Client: The target is a bacterial acylphosphatase: MQDGPRTSLQARIQGRVQGVGFRFFVLREARGLGLTGTVANRPDGSVEVKAAGGREALEELLGRLRRGPTLSRVDHVEVQWDIPLPDMSEFTIEF

The starting nanobody, numbered sequentially, is: QVQLQESGGGLVQPGGSLRLSCAASGTTLSYYRNGWYRQAPGKERELVASILSSGYTSYAESVEGRFTISRDNVKNTLYLQMNSLKPEDTAMYYCRDYFSGSWGQGTQVTVSS

Consultant: The structures and binding effects discussed here are a model's predictions, presumably sensible estimates, but never measurements.

Client: What does S58H do? In CDR2, S58 lies against the target's D3 and hydrogen-bonds to the backbone of Q2 and D3.

Consultant: Predicted affinity decreases, and the variant has no reliable pose. A small hydroxyl can approach the target's N-terminal backbone closely, whereas a histidine ring probably cannot make the same bonds in that space.

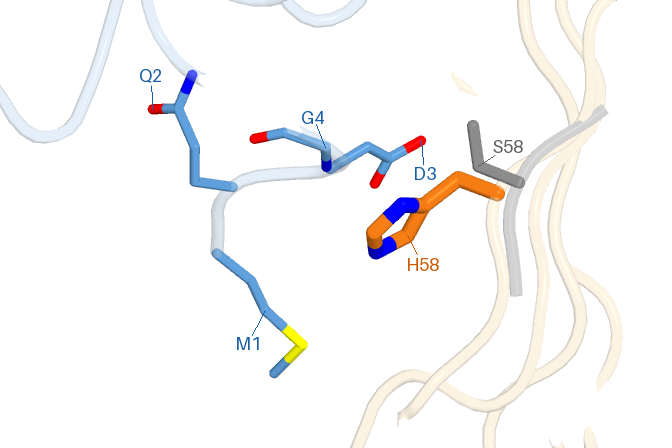
S58H is shown with target residues M1, Q2, D3 and G4, with the old side chain gray, the new one orange and the target's residues blue. Each close-up shows one of several predicted models, with close polar atoms joined by dashes; the text follows the consensus of the predictions, so the two can differ.

Client: In CDR3, F99 rests against the target's helical R28. How does F99W fare?

Consultant: It is inferior by the score, and its placement is uncertain. Aromatic rings often stack well on arginine, but the double ring of tryptophan may be too bulky here.

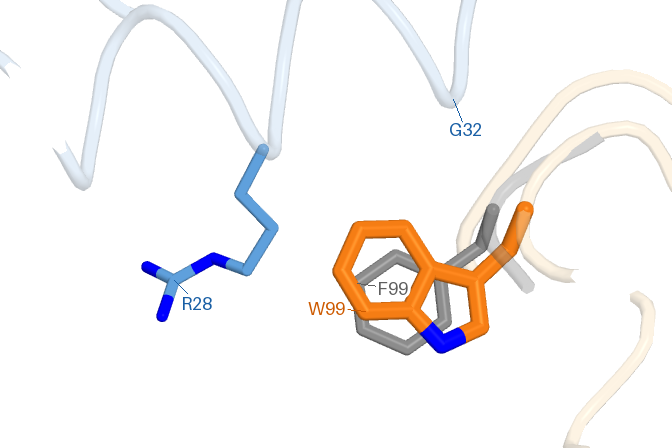
F99W is shown near the target's R28 and G32.

Client: And F99Y, at that same contact with R28?

Consultant: The modelled interface improves, so this variant becomes the parent, the design that further substitutions build on. Y99 still leans on R28. Tyrosine keeps the single ring and adds a hydroxyl that may suit these polar surroundings, though no new contact accounts for the gain.

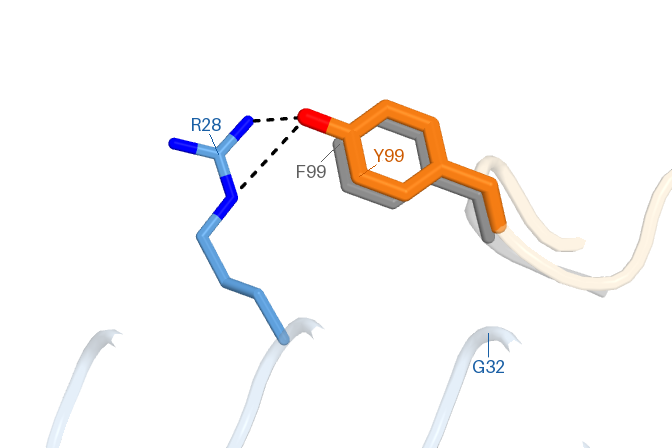
F99Y appears beside the target's R28 and G32.

Client: In this parent, S58 touches the target's M1 and D3 and bonds to the Q2 backbone. What about S58G?

Consultant: It is predicted to bind much worse, with no dependable pose. Glycine removes the hydroxyl and loosens the backbone. Taken with histidine, this suggests the position needs a side chain that is both small and able to hydrogen-bond.

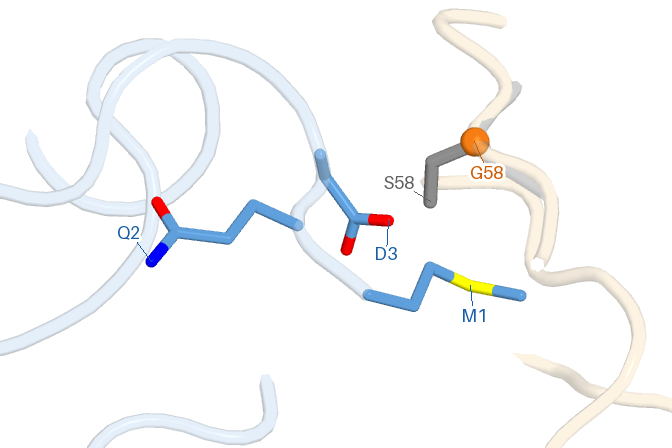
S58G is drawn with the target's M1, Q2 and D3.

Client: R33 in CDR1 forms a salt bridge with the target's D3, a backbone-to-backbone hydrogen bond with its G32, and both packing and a hydrogen bond with L33. What happens with R33S?

Consultant: Predicted affinity decreases sharply, and the model cannot settle on a complex. Serine could keep the bond between backbones, but presumably lacks the reach and charge to link the target's N-terminus with the end of its helix.

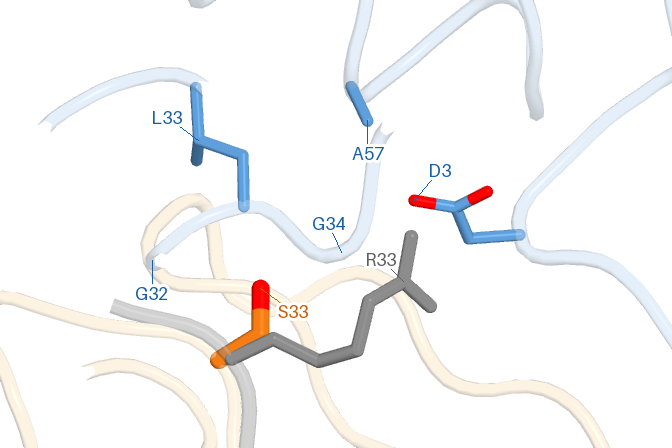
R33S is overlaid on the parent's pose, with the target's D3, G32, L33, G34 and A57.

Client: L52 in CDR2 sits against E56 and A57, on another target helix. How about L52H?

Consultant: The modelled interface deteriorates greatly, leaving no trustworthy pose. Leucine probably fits the methyl of A57 and the carbon stem of E56 in a way that a flat, polar ring cannot.

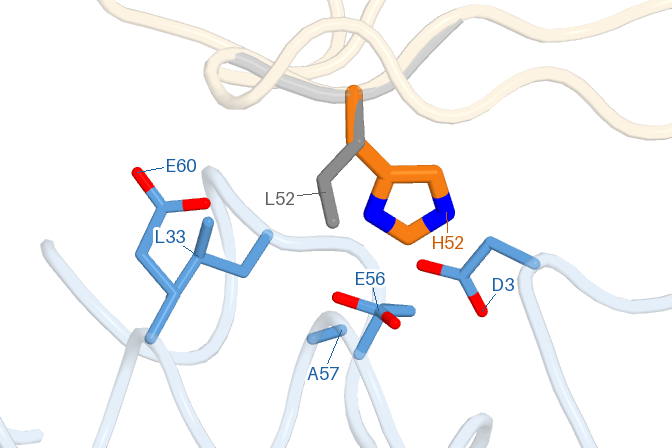
L52H is laid onto the parent's pose among the target's D3, L33, E56, A57 and E60.

Client: Y32 in CDR1 hydrogen-bonds to the target's E29 and packs against its E29 and G32. What does Y32L give?

Consultant: That variant is predicted to bind worse, and its docking is uncertain. Leucine cannot bond to E29, but that loss need not be the cause; its branched shape may simply sit poorly against the helix.

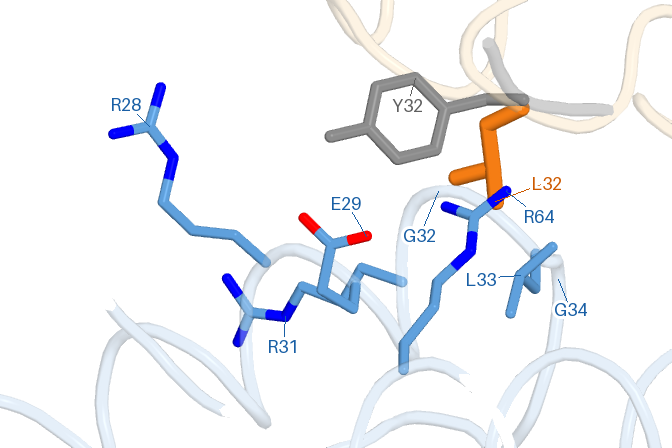
Y32L is superimposed on the parent's pose, near the target's R28, E29, R31, G32, L33, G34 and R64.

Client: Back at R33, with its salt bridge to D3 and contacts with the target's G32 and L33, what about R33Y?

Consultant: It is far inferior by the score, without a reliable pose. Tyrosine is large but rigid and uncharged. Since serine also fares badly, the likely requirement is arginine's positive charge on a long, flexible stem.

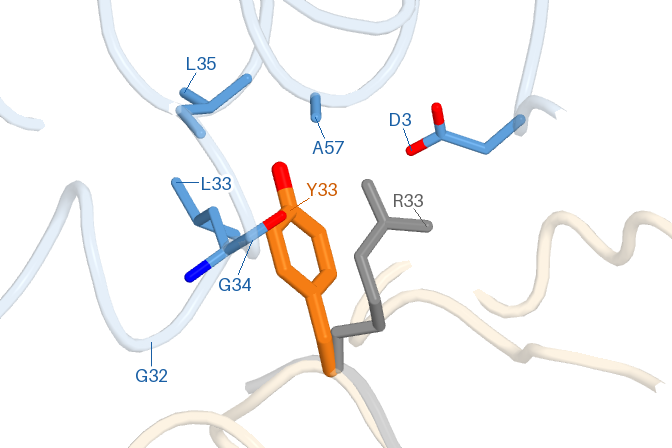
R33Y is overlaid on the parent's pose, with the target's D3, G32, L33, G34, L35 and A57.

Client: Y59 in CDR2 only grazes the target's M1. What is the effect of Y59A?

Consultant: Predicted affinity decreases steeply, and no convincing complex emerges. So faint a contact does not explain this. The ring may support the nanobody's own structure next to S58.

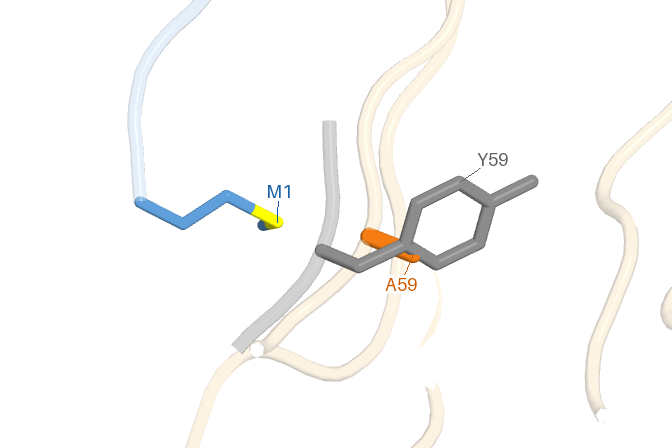
Y59A is shown with the target's M1.

Client: Y31 in CDR1 hydrogen-bonds through its backbone to the target's R64. How does Y31L do?

Consultant: Predicted affinity increases, and Y31L joins F99Y in the parent. L31 keeps the backbone bond to R64, so the contacts do not explain the gain. Leucine may favor a slightly different loop shape.

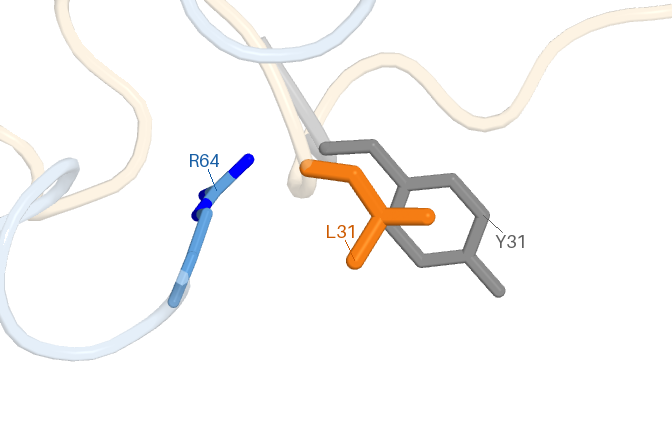
Y31L appears with the target's R64.

Client: Y32 still bonds to E29 and rests on the target's G32. What about Y32I?

Consultant: The modelled interface deteriorates severely, and the pose is unreliable. Like leucine, isoleucine supplies bulk with no polar partner for E29. Its branch next to the backbone may also constrain the loop.

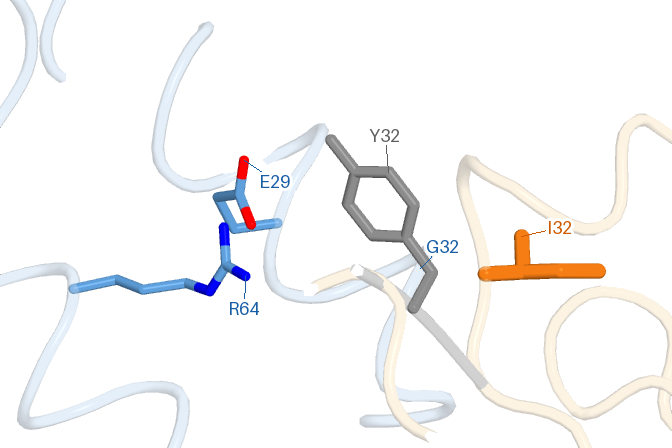
Y32I is drawn with the target's E29, G32 and R64.

Client: L52 lies against E56 and A57, and E56 is acidic. How does L52R turn out?

Consultant: It is predicted to bind far worse, with no settled placement. A nearby acid does not guarantee a salt bridge. As with histidine, the likely trouble is a larger, polar group where compact hydrophobic packing is needed.

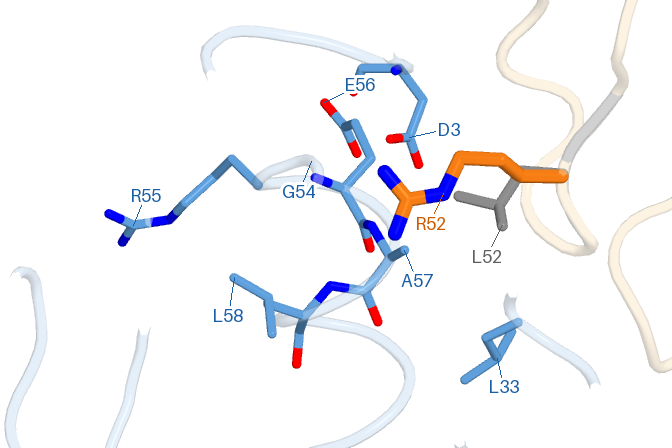
L52R is laid onto the parent's pose beside the target's D3, L33, G54, R55, E56, A57 and L58.

Client: Y56 in CDR2 covers the target's D3, G4 and E56. What does Y56D do?

Consultant: By the score it is greatly inferior, and the model finds no firm pose. Aspartate gives up the broad ring and would put a negative charge near two target acids. Both lost packing and repulsion probably contribute.

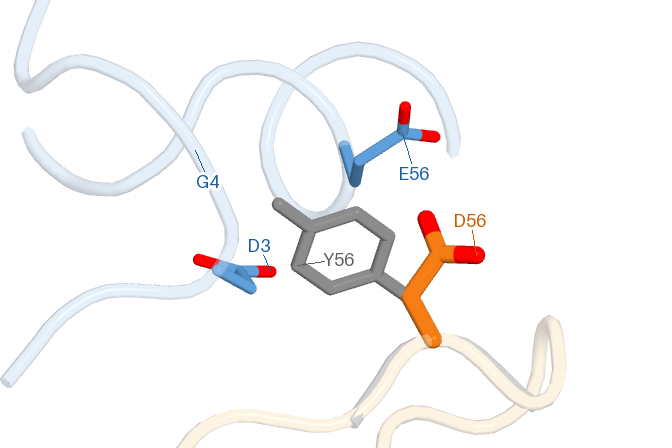
Y56D is superimposed on the parent's pose, with the target's D3, G4 and E56.

Client: S50, also in CDR2, just brushes the target's M1. And S50N?

Consultant: Predicted affinity decreases heavily, with the binding arrangement left uncertain. The marginal contact says little about why. Asparagine is larger and may crowd the space where the target's N-terminus lies.

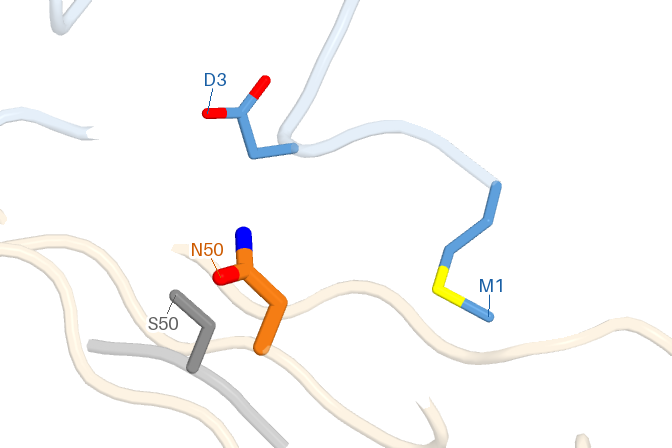
S50N is shown near the target's M1 and D3.

Client: What about Y32G, given the tyrosine's hydrogen bond to E29 and its packing on the target's G32?

Consultant: The modelled interface improves greatly, and this variant becomes the parent. The binder's new G32 makes only light contact with the target's G32 and L33, but other residues shift. Y99 now packs against E29 and hydrogen-bonds to it, and L52 gains contact with D3, while R33 loses its hydrogen bond to the L33 backbone.

Removing the side chain probably lets the loops settle differently and gives Y99 access to E29. That would also fit leucine and isoleucine, which forfeit the E29 bond while still occupying space.

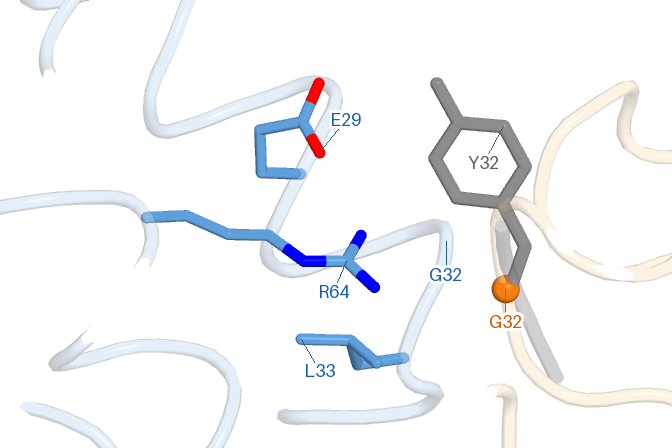
Y32G appears with the target's E29, G32, L33 and R64.

Client: L31 makes its backbone hydrogen bond to the target's R64. How does L31E compare?

Consultant: It is predicted to bind worse. E31 retains the backbone bond but forms no salt bridge with R64. Tyrosine, leucine and glutamate all make the same contact, so their differences may arise from the loop's own conformational preferences.

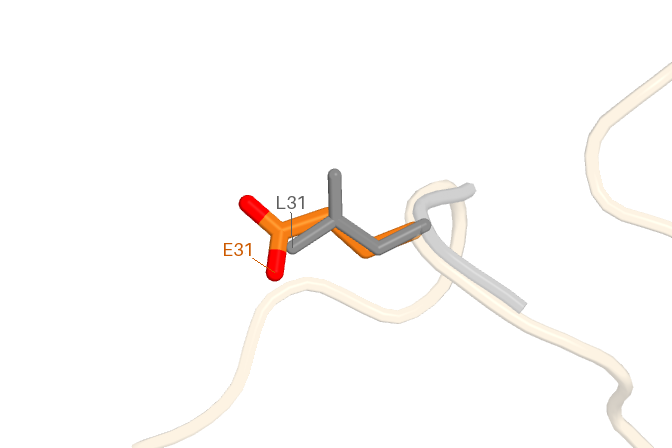
L31E is shown with no target residue close enough to be drawn.

Client: L52 now contacts the target's D3, E56, A57 and E60. What happens with L52A?

Consultant: The modelled interface deteriorates markedly, and no credible pose remains. Alanine is nonpolar but probably too short to fill the space. With histidine and arginine, this points to a need for both leucine's size and its hydrophobic character.

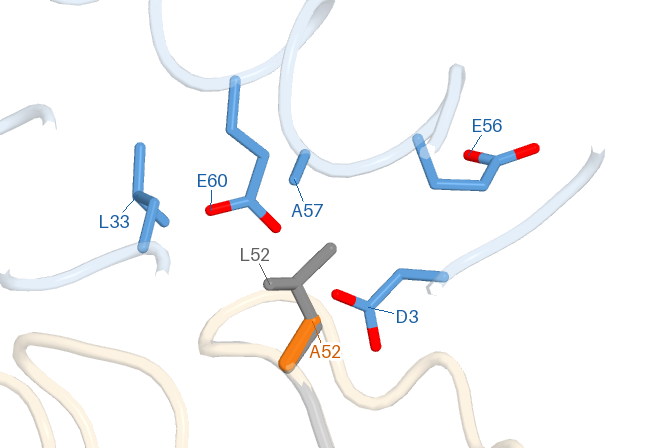
L52A is overlaid on the parent's pose among the target's D3, L33, E56, A57 and E60.

Client: Which design is best overall?

Consultant: The one carrying Y31L+Y32G+F99Y. It is predicted to bind far better than the starting nanobody, and its interface is modelled with confidence.

Its sequence is: QVQLQESGGGLVQPGGSLRLSCAASGTTLSLGRNGWYRQAPGKERELVASILSSGYTSYAESVEGRFTISRDNVKNTLYLQMNSLKPEDTAMYYCRDYYSGSWGQGTQVTVSS

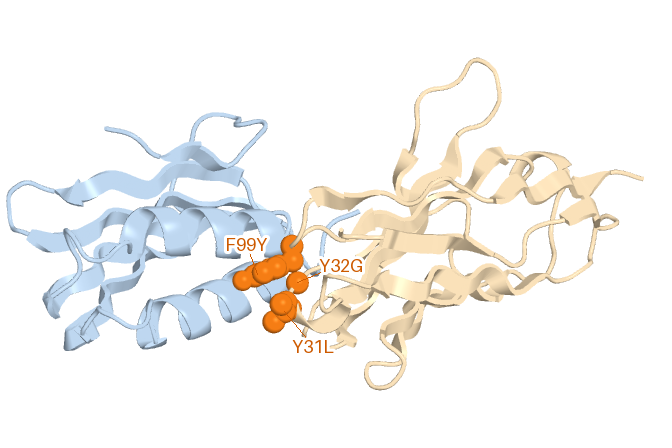
The whole final complex has the target in pale blue, the binder in pale orange and the side chains that differ from the start as orange spheres.

Client: What does this target want from a binder?

Consultant: The predictions favor a binder that holds the target's N-terminus and both neighboring helices together. On the binder, R33 supplies a long, positive side chain for D3, L52 a medium-sized hydrophobic one against D3, E56, A57 and E60, and Y56 a broad ring over D3, G4 and E56. Small hydroxyl side chains suit positions 50 and 58, which in the final model bond to D3 and the Q2 backbone respectively.

Near the target's R28 and E29, the predictions favor tyrosine at binder position 99, with glycine at 32 apparently making room for it. Leucine is preferred at 31, although its bond to R64 comes from the backbone. The binder's S53 and S54 bond to E60, S53 also to R64, and Y98 lies on the target's G32 and G34, but no variant tests those three positions.

The predictions argue against replacing the binder's R33, shrinking L52 or making it polar, or putting an acid at 31 or 56. They also disfavor extra bulk at 50 or 58, glycine at 58, tryptophan at 99 and branched aliphatic residues at 32. Y59 is best kept too, even though it makes almost no contact with the target.